An aspartate, set on a strand amid methionines and aromatic side chains, marks the site where a nanobody meets the target, a Cupin 2 conserved barrel domain-containing protein from unclassified Chloroflexota. All structures and binding effects described here are inferred by computation, not observed.

Target: MPGLMKKNLDAPDETMSYPDGSRAQMLALGESFVARSTLLPGWSWDTQVRRYGGGPSCPMTHREYVVSGRIRYVFDDGSEAEAQPGDHLLIPPGHRGAVIGGEPCVLLDW

Starting nanobody: QVQLQESGGGLVQAGGSLRLSCVASGRGVRPVQVVWFRQAPGKERKFVAAIIFLRTDYAESVKGRFTISRDNAKNTVHLQMNSLKPEDTAVYYCHSRPNLDTGAYWGKGTQVTVSS

The predicted pose of the binder on its target:
Amino acid sequence: MPGLMKKNLDAPDETMSYPDGSRAQMLALGESFVARSTLLPGWSWDTQVRRYGGGPSCPMTHREYVVSGRIRYVFDDGSEAEAQPGDHLLIPPGHRGAVIGGEPCVLLDW
Amino acid sequence: QVQLQESGGGLVQAGGSLRLSCVASGRGVRPVQVVWFRQAPGKERKFVAAIIFLRTDYAESVKGRFTISRDNAKNTVHLQMNSLKPEDTAVYYCHSRPNLDTGAYWGKGTQVTVSS
């Protein structure tokens, strides 16, 4: 076999869950990494992370693609940006996300 | 519930090394996300390093000197700290967000003191 590796995010290697039922499903293929986050309406950093002691903002860099739904980011400097399906983002540390509208926001991360 | 316990802190001379451990125990004992923070006296808690699954990230002040890693067999995350400087002196905390039915957890911290 020429070394083909195949996995599906519906059968993830790991799942990380939020109190509201939102989740991130993650998998690796060799050195490659991908995650799919499904963030329910009402999800925000403040309600699902900060309230539970996770700090005032996310300290990590994210490379994201918005598959569906909409999300707003507020940055530590007070600036804001909204993202919609098809947007590809490089998000610096110091951000707080909040799902907008009544539909889940689905994101890919790598 | 998940409980976090830091260990490995102590007193070390500048240029020395320490290896911190964050051990997770309890129901659902696989810390997918672990973040190290540190807090110097009178300062705010600051990000040091994180590991989520296979992804790692570091504060600029520690890049090249600190390495975060995970030992799945022991449900342990390590922070290898090399080339330590006096400004690395702080209480180091590990933090993890557990599964759906529990909140985020903080360890009690481990003191690292770097003398000149």

Residues are numbered sequentially along each chain, not by an antibody scheme. Each step makes one swap in the best design so far and is compared with it.

Problem: The nanobody's Val32, in CDR1, rests against the target's Met26. What does V32L do?

Solution: Predicted affinity is about the same, so the starting design stays. Leucine lies against the target's Glu14 instead, apparently trading one contact for another.

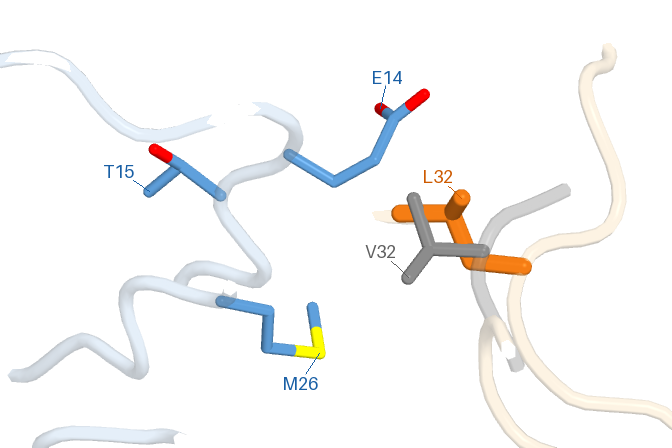
V32L near the target's Glu14, Thr15 and Met26, with the old side chain gray, the new one orange and target residues blue. The close-ups each come from a single predicted structure, whose polar contacts are dashed; some don't hold up in repeat predictions, and the text doesn't count them.

Problem: In CDR3, Leu100 only grazes the target's Ser17, Tyr18 and Pro19. How does L100F fare?

Solution: The modelled interface holds level, and leucine stays. The phenyl ring finds no lasting partner, but there was little contact to lose.

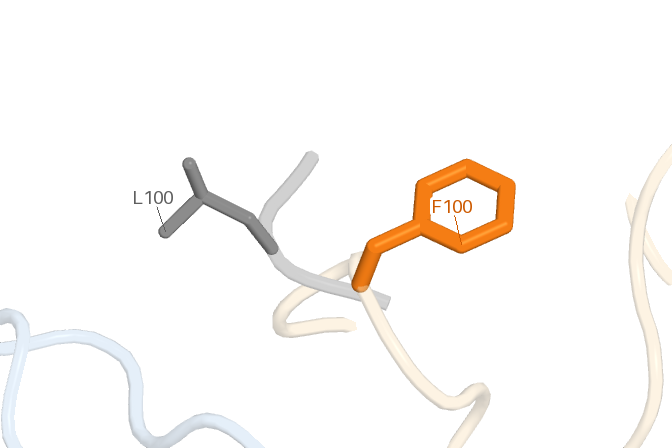
L100F, with the old binder overlaid on the new pose and no target residue close enough to draw.

Problem: Gly103, also in CDR3, brushes the target's Tyr52. What follows from G103S?

Solution: No real change in affinity is expected, and the swap is dropped. Serine touches Tyr52 just as lightly, probably being too short to cover the ring.

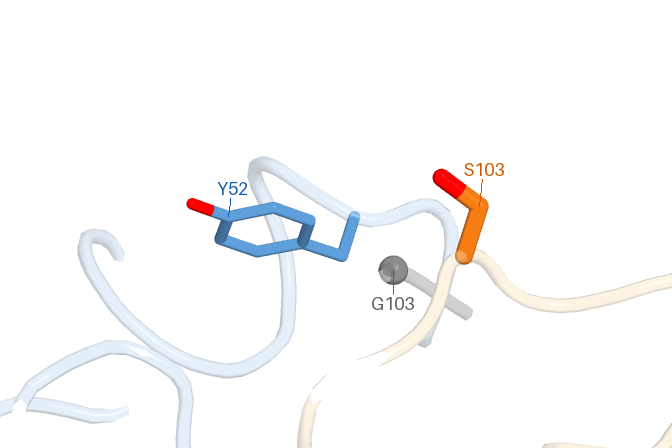
G103S beside the target's Tyr52.

Problem: Ile52 of CDR2 sits against the target's Met60. What is the effect of I52F?

Solution: This is an equally good predicted binder, and isoleucine remains. The ring keeps Met60 and reaches the target's Met16 and Met26. Aromatic rings generally suit methionine, so the contacts do not explain the lack of gain.

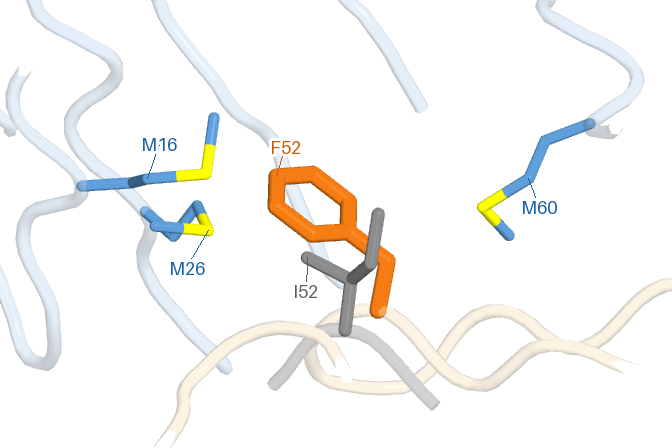
I52F with the target's Met16, Met26 and Met60.

Problem: Arg55 of CDR2 forms a salt bridge with the target's Asp109. What happens with R55E?

Solution: The swap is expected to reduce affinity and is discarded. No reliable pose emerges, so new contacts cannot be assigned. Repulsion between glutamate and Asp109 is a likely cause.

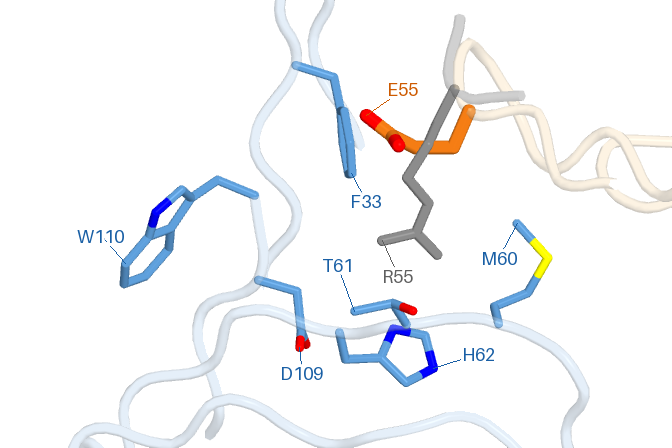
R55E with target residues including Phe33, His62, Asp109 and Trp110.

Problem: The nanobody's Ile52 still contacts the target's Met60. How does I52M compare?

Solution: The modelled interface is neither better nor worse, so isoleucine stays. Methionine only skims the target's Met16 and Met26, while the nanobody's Arg55 picks up Met60. The position seems to accept varied hydrophobic shapes.

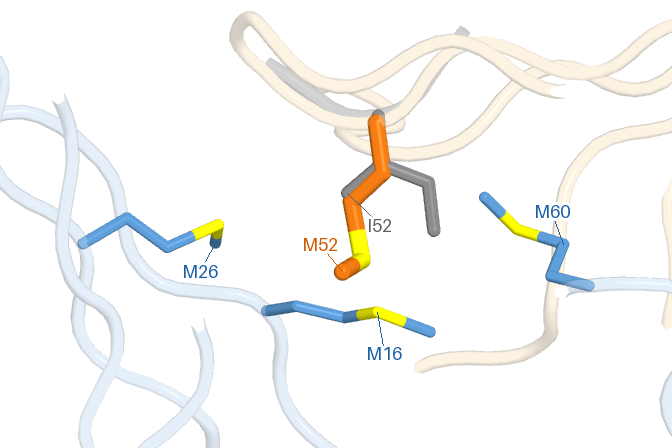
I52M with the target's Met16, Met26 and Met60.

Problem: Arg30 in CDR1 pairs its charge with the target's Glu14. What comes of R30Y?

Solution: Expected affinity hardly moves, and arginine is retained. Tyrosine makes no steady contact, which suggests that the salt bridge contributes little, as is common for ion pairs exposed to water.

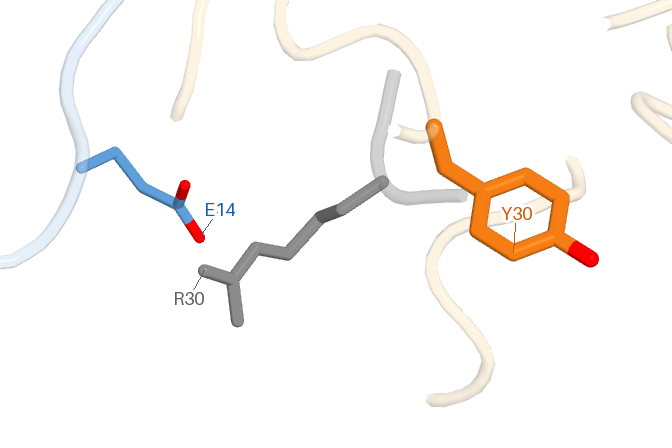
R30Y and the target's Glu14.

Problem: Leu54 of CDR2 leans on the target's Ala28. What does L54H do?

Solution: The result is a comparable predicted binder and is not kept. Histidine also leans on Ala28, so this contact apparently does not require a purely hydrophobic side chain.

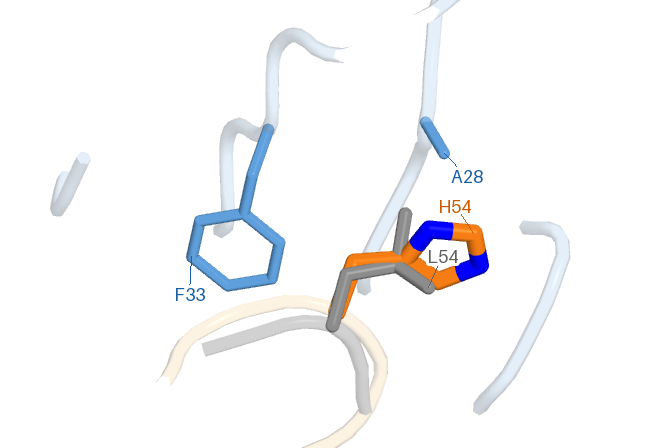
L54H near the target's Ala28 and Phe33.

Problem: The nanobody's Leu100 makes only glancing contact with the target's Ser17 to Pro19. How does L100Y fare?

Solution: Predicted affinity stays about level, and leucine remains. Tyrosine lies along the target's Met16, Ser17 and Tyr18, with a backbone-to-backbone hydrogen bond to Ser17. The nanobody's Trp106 loses its hydrogen bond to the target's Gly53 backbone, which may offset the gain.

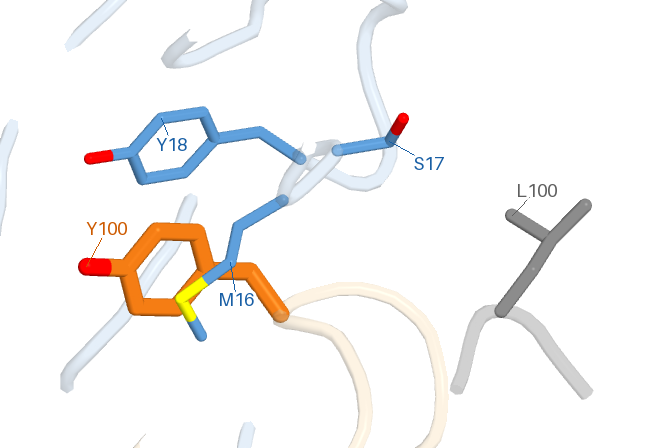
L100Y by the target's Met16, Ser17 and Tyr18, with the old binder overlaid on the new pose.

Problem: What if that same lightly engaged leucine becomes its branched isomer, in L100I?

Solution: The modelled interface is essentially unchanged, and the swap is set aside. Isoleucine has no persistent target contact, again suggesting that little rests on this side chain.

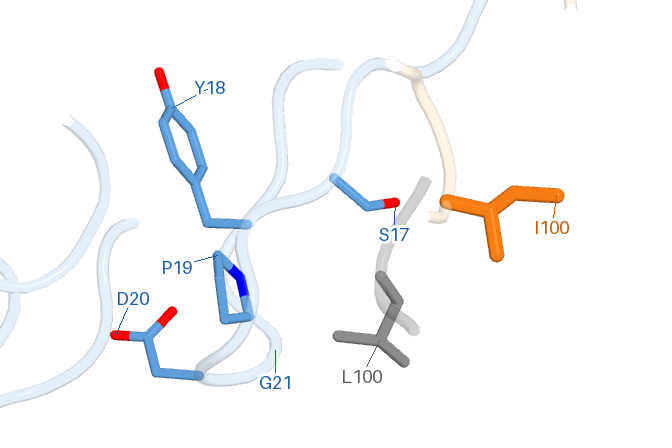
L100I near the target's Ser17, Tyr18 and Pro19.

Problem: With L100M, a flexible side chain replaces the leucine skimming the target's Ser17 to Pro19. What is the result?

Solution: It is expected to bind about as well, so the starting design stands. Methionine settles against Ser17, evidently too small a gain to matter.

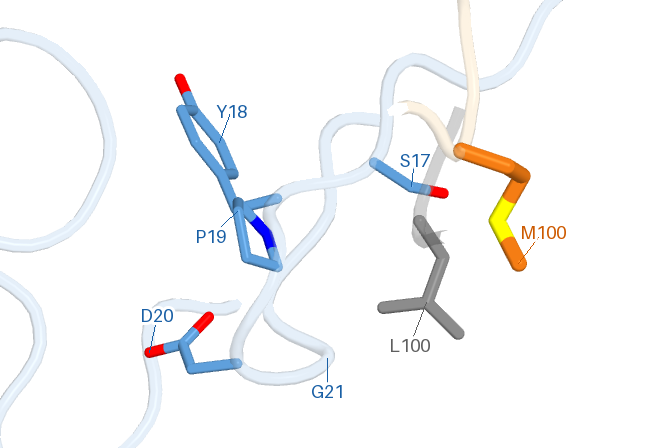
L100M near the target's Ser17, Tyr18 and Pro19.

Problem: The nanobody's Gly103 lies at the fringe of the target's Tyr52. What follows from G103R?

Solution: The modelled interface improves, and this becomes the best design so far. Arginine packs against Tyr52, although the nanobody's Trp106 loses its hydrogen bond to the target's Gly53. A long side chain with a flat, charged tip can probably cover the ring as serine cannot.

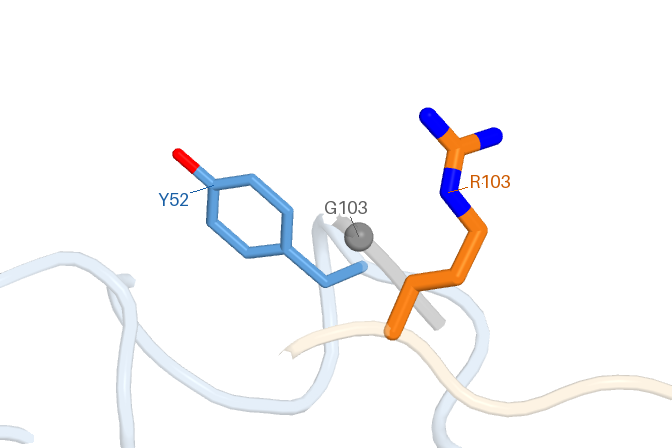
G103R beside the target's Tyr52.

Problem: In this design, the nanobody's Arg55 contacts the target's Phe33 and His62 and hydrogen-bonds to His62 and the Thr61 backbone, without the earlier salt bridge. What does R55K do?

Solution: The swap is expected to enhance affinity and is carried forward. Lysine keeps Phe33 and the His62 hydrogen bond, and restores the bridge to the target's Asp109. Its compact charged tip may fit this spot more readily.

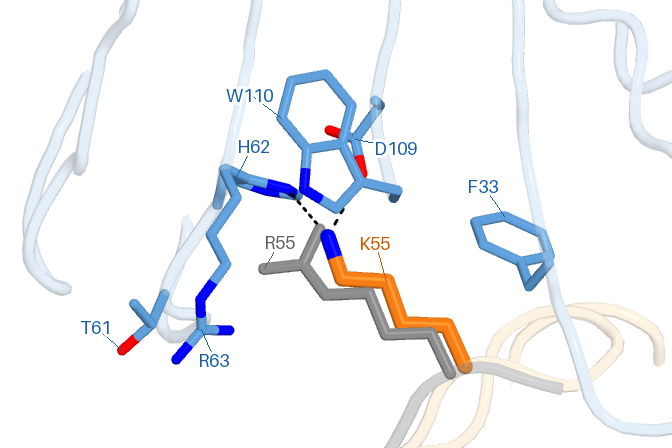
R55K with target residues including Phe33, Thr61, His62 and Asp109.

Problem: Arg97 of CDR3 now lies across the target's Met16 and Tyr18. What is the effect of R97L?

Solution: This is a poorer predicted binder, so arginine stays. Leucine only brushes the target's Trp45 and Val49, and CDR1 loses contacts with the target's Glu14 and Met16. New contacts elsewhere do not compensate; leucine probably lacks the reach to hold the original arrangement.

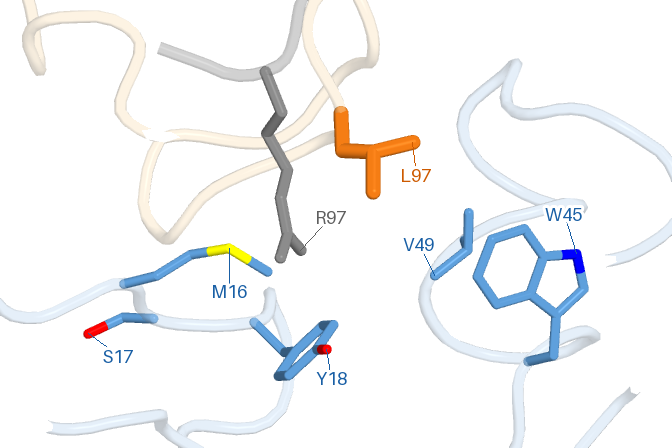
R97L with target residues including Met16, Tyr18, Trp45 and Val49.

Problem: The nanobody's Lys55 engages the target's Phe33, His62 and Asp109. What happens with K55D?

Solution: The modelled interface deteriorates, and lysine is retained. Aspartate touches the target's Phe33 and Met60 but loses both the salt bridge and the hydrogen bond. As with glutamate, a negative charge near Asp109 is the likely problem.

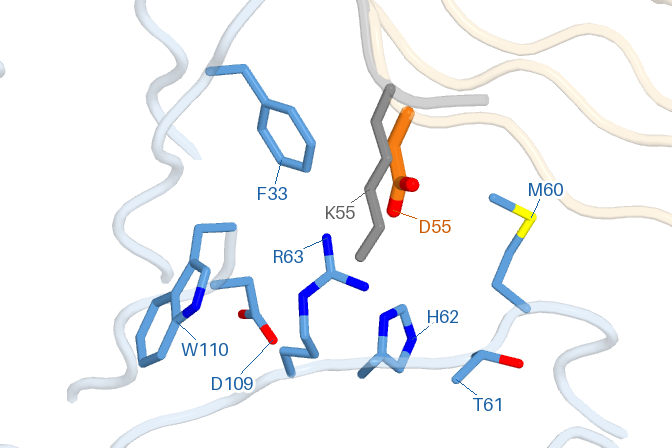
K55D with target residues including Phe33, Met60, His62 and Asp109.

Problem: R97M puts a long, uncharged side chain where the nanobody's arginine meets the target's Met16 and Tyr18. How does it fare?

Solution: Affinity is expected to fall, and the swap is rejected. Methionine rests on the target's Val49 instead, and CDR1 again loses contacts. Hydrophobic length seems insufficient, hinting that arginine's charged tip matters beside Tyr18.

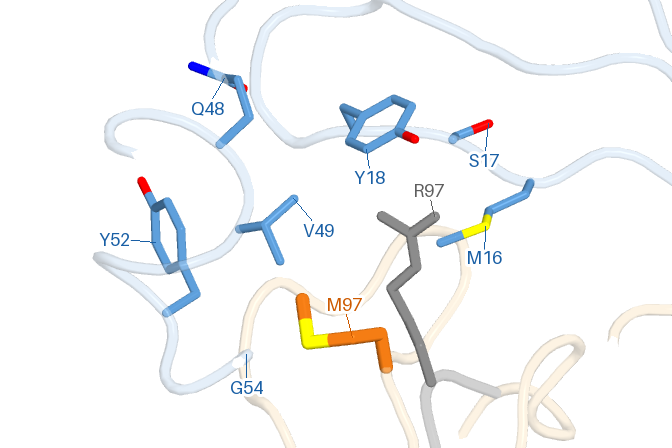
R97M with target residues including Met16, Tyr18 and Val49.

Problem: The nanobody's Leu54 now touches the target's Ala28 and Phe33. What comes of L54T?

Solution: It gives a better predicted binder and is kept. Threonine contacts Ala28 alone, while neighbouring Lys55 exchanges its hydrogen bond with the target's His62 for one to the Trp110 backbone. The smaller residue may let CDR2 settle differently.

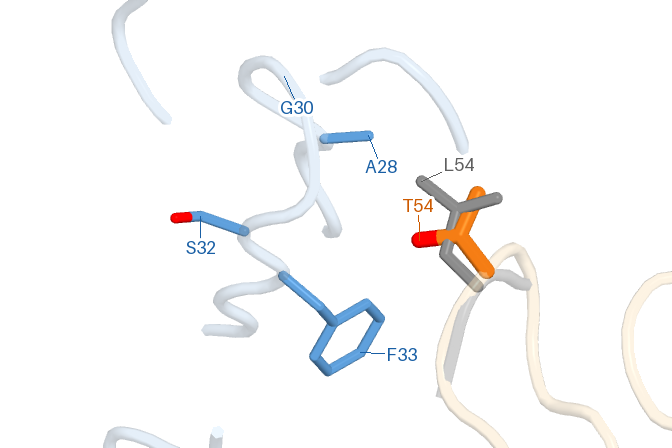
L54T with target residues including Ala28 and Phe33.

The best design overall is L54T+R55K+G103R, a far better predicted binder than the start, with a confidently modelled interface.

Final nanobody: QVQLQESGGGLVQAGGSLRLSCVASGRGVRPVQVVWFRQAPGKERKFVAAIIFTKTDYAESVKGRFTISRDNAKNTVHLQMNSLKPEDTAVYYCHSRPNLDTRAYWGKGTQVTVSS

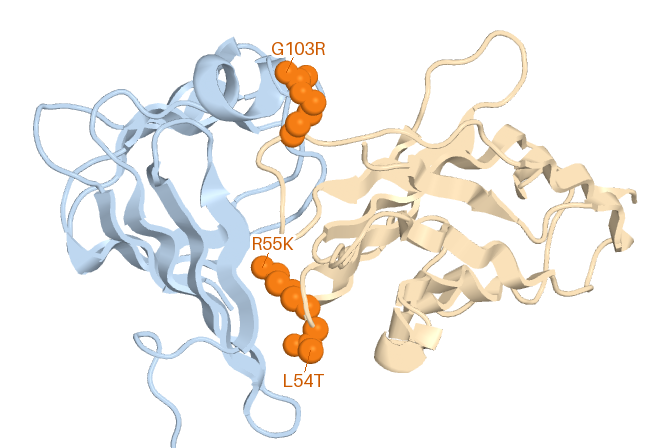
The final complex, with the target pale blue, the nanobody pale orange and side chains that differ from the start as orange spheres.

The predictions favor a nanobody with a positive charge at position 55, preferably lysine, facing the target's Asp109, and a small threonine next door at 54. They favor arginine at 97 against the target's Met16 and Tyr18, and at 103 against its Tyr52.

The nanobody's Phe53 spreads over the target's Asp13, Glu14, Met26 to Ala28 and Phe33, while its Phe37, Phe47, Ala50 and Ile52 cover the target's Pro59 and Met60. These look like hydrophobic anchors, though only position 52 was varied. Nanobody positions 30, 32, 52 and 100 tolerate the swaps tried without predicted gain, even when contacts are added. The changes to avoid are an acidic side chain at 55 and an aliphatic replacement for Arg97.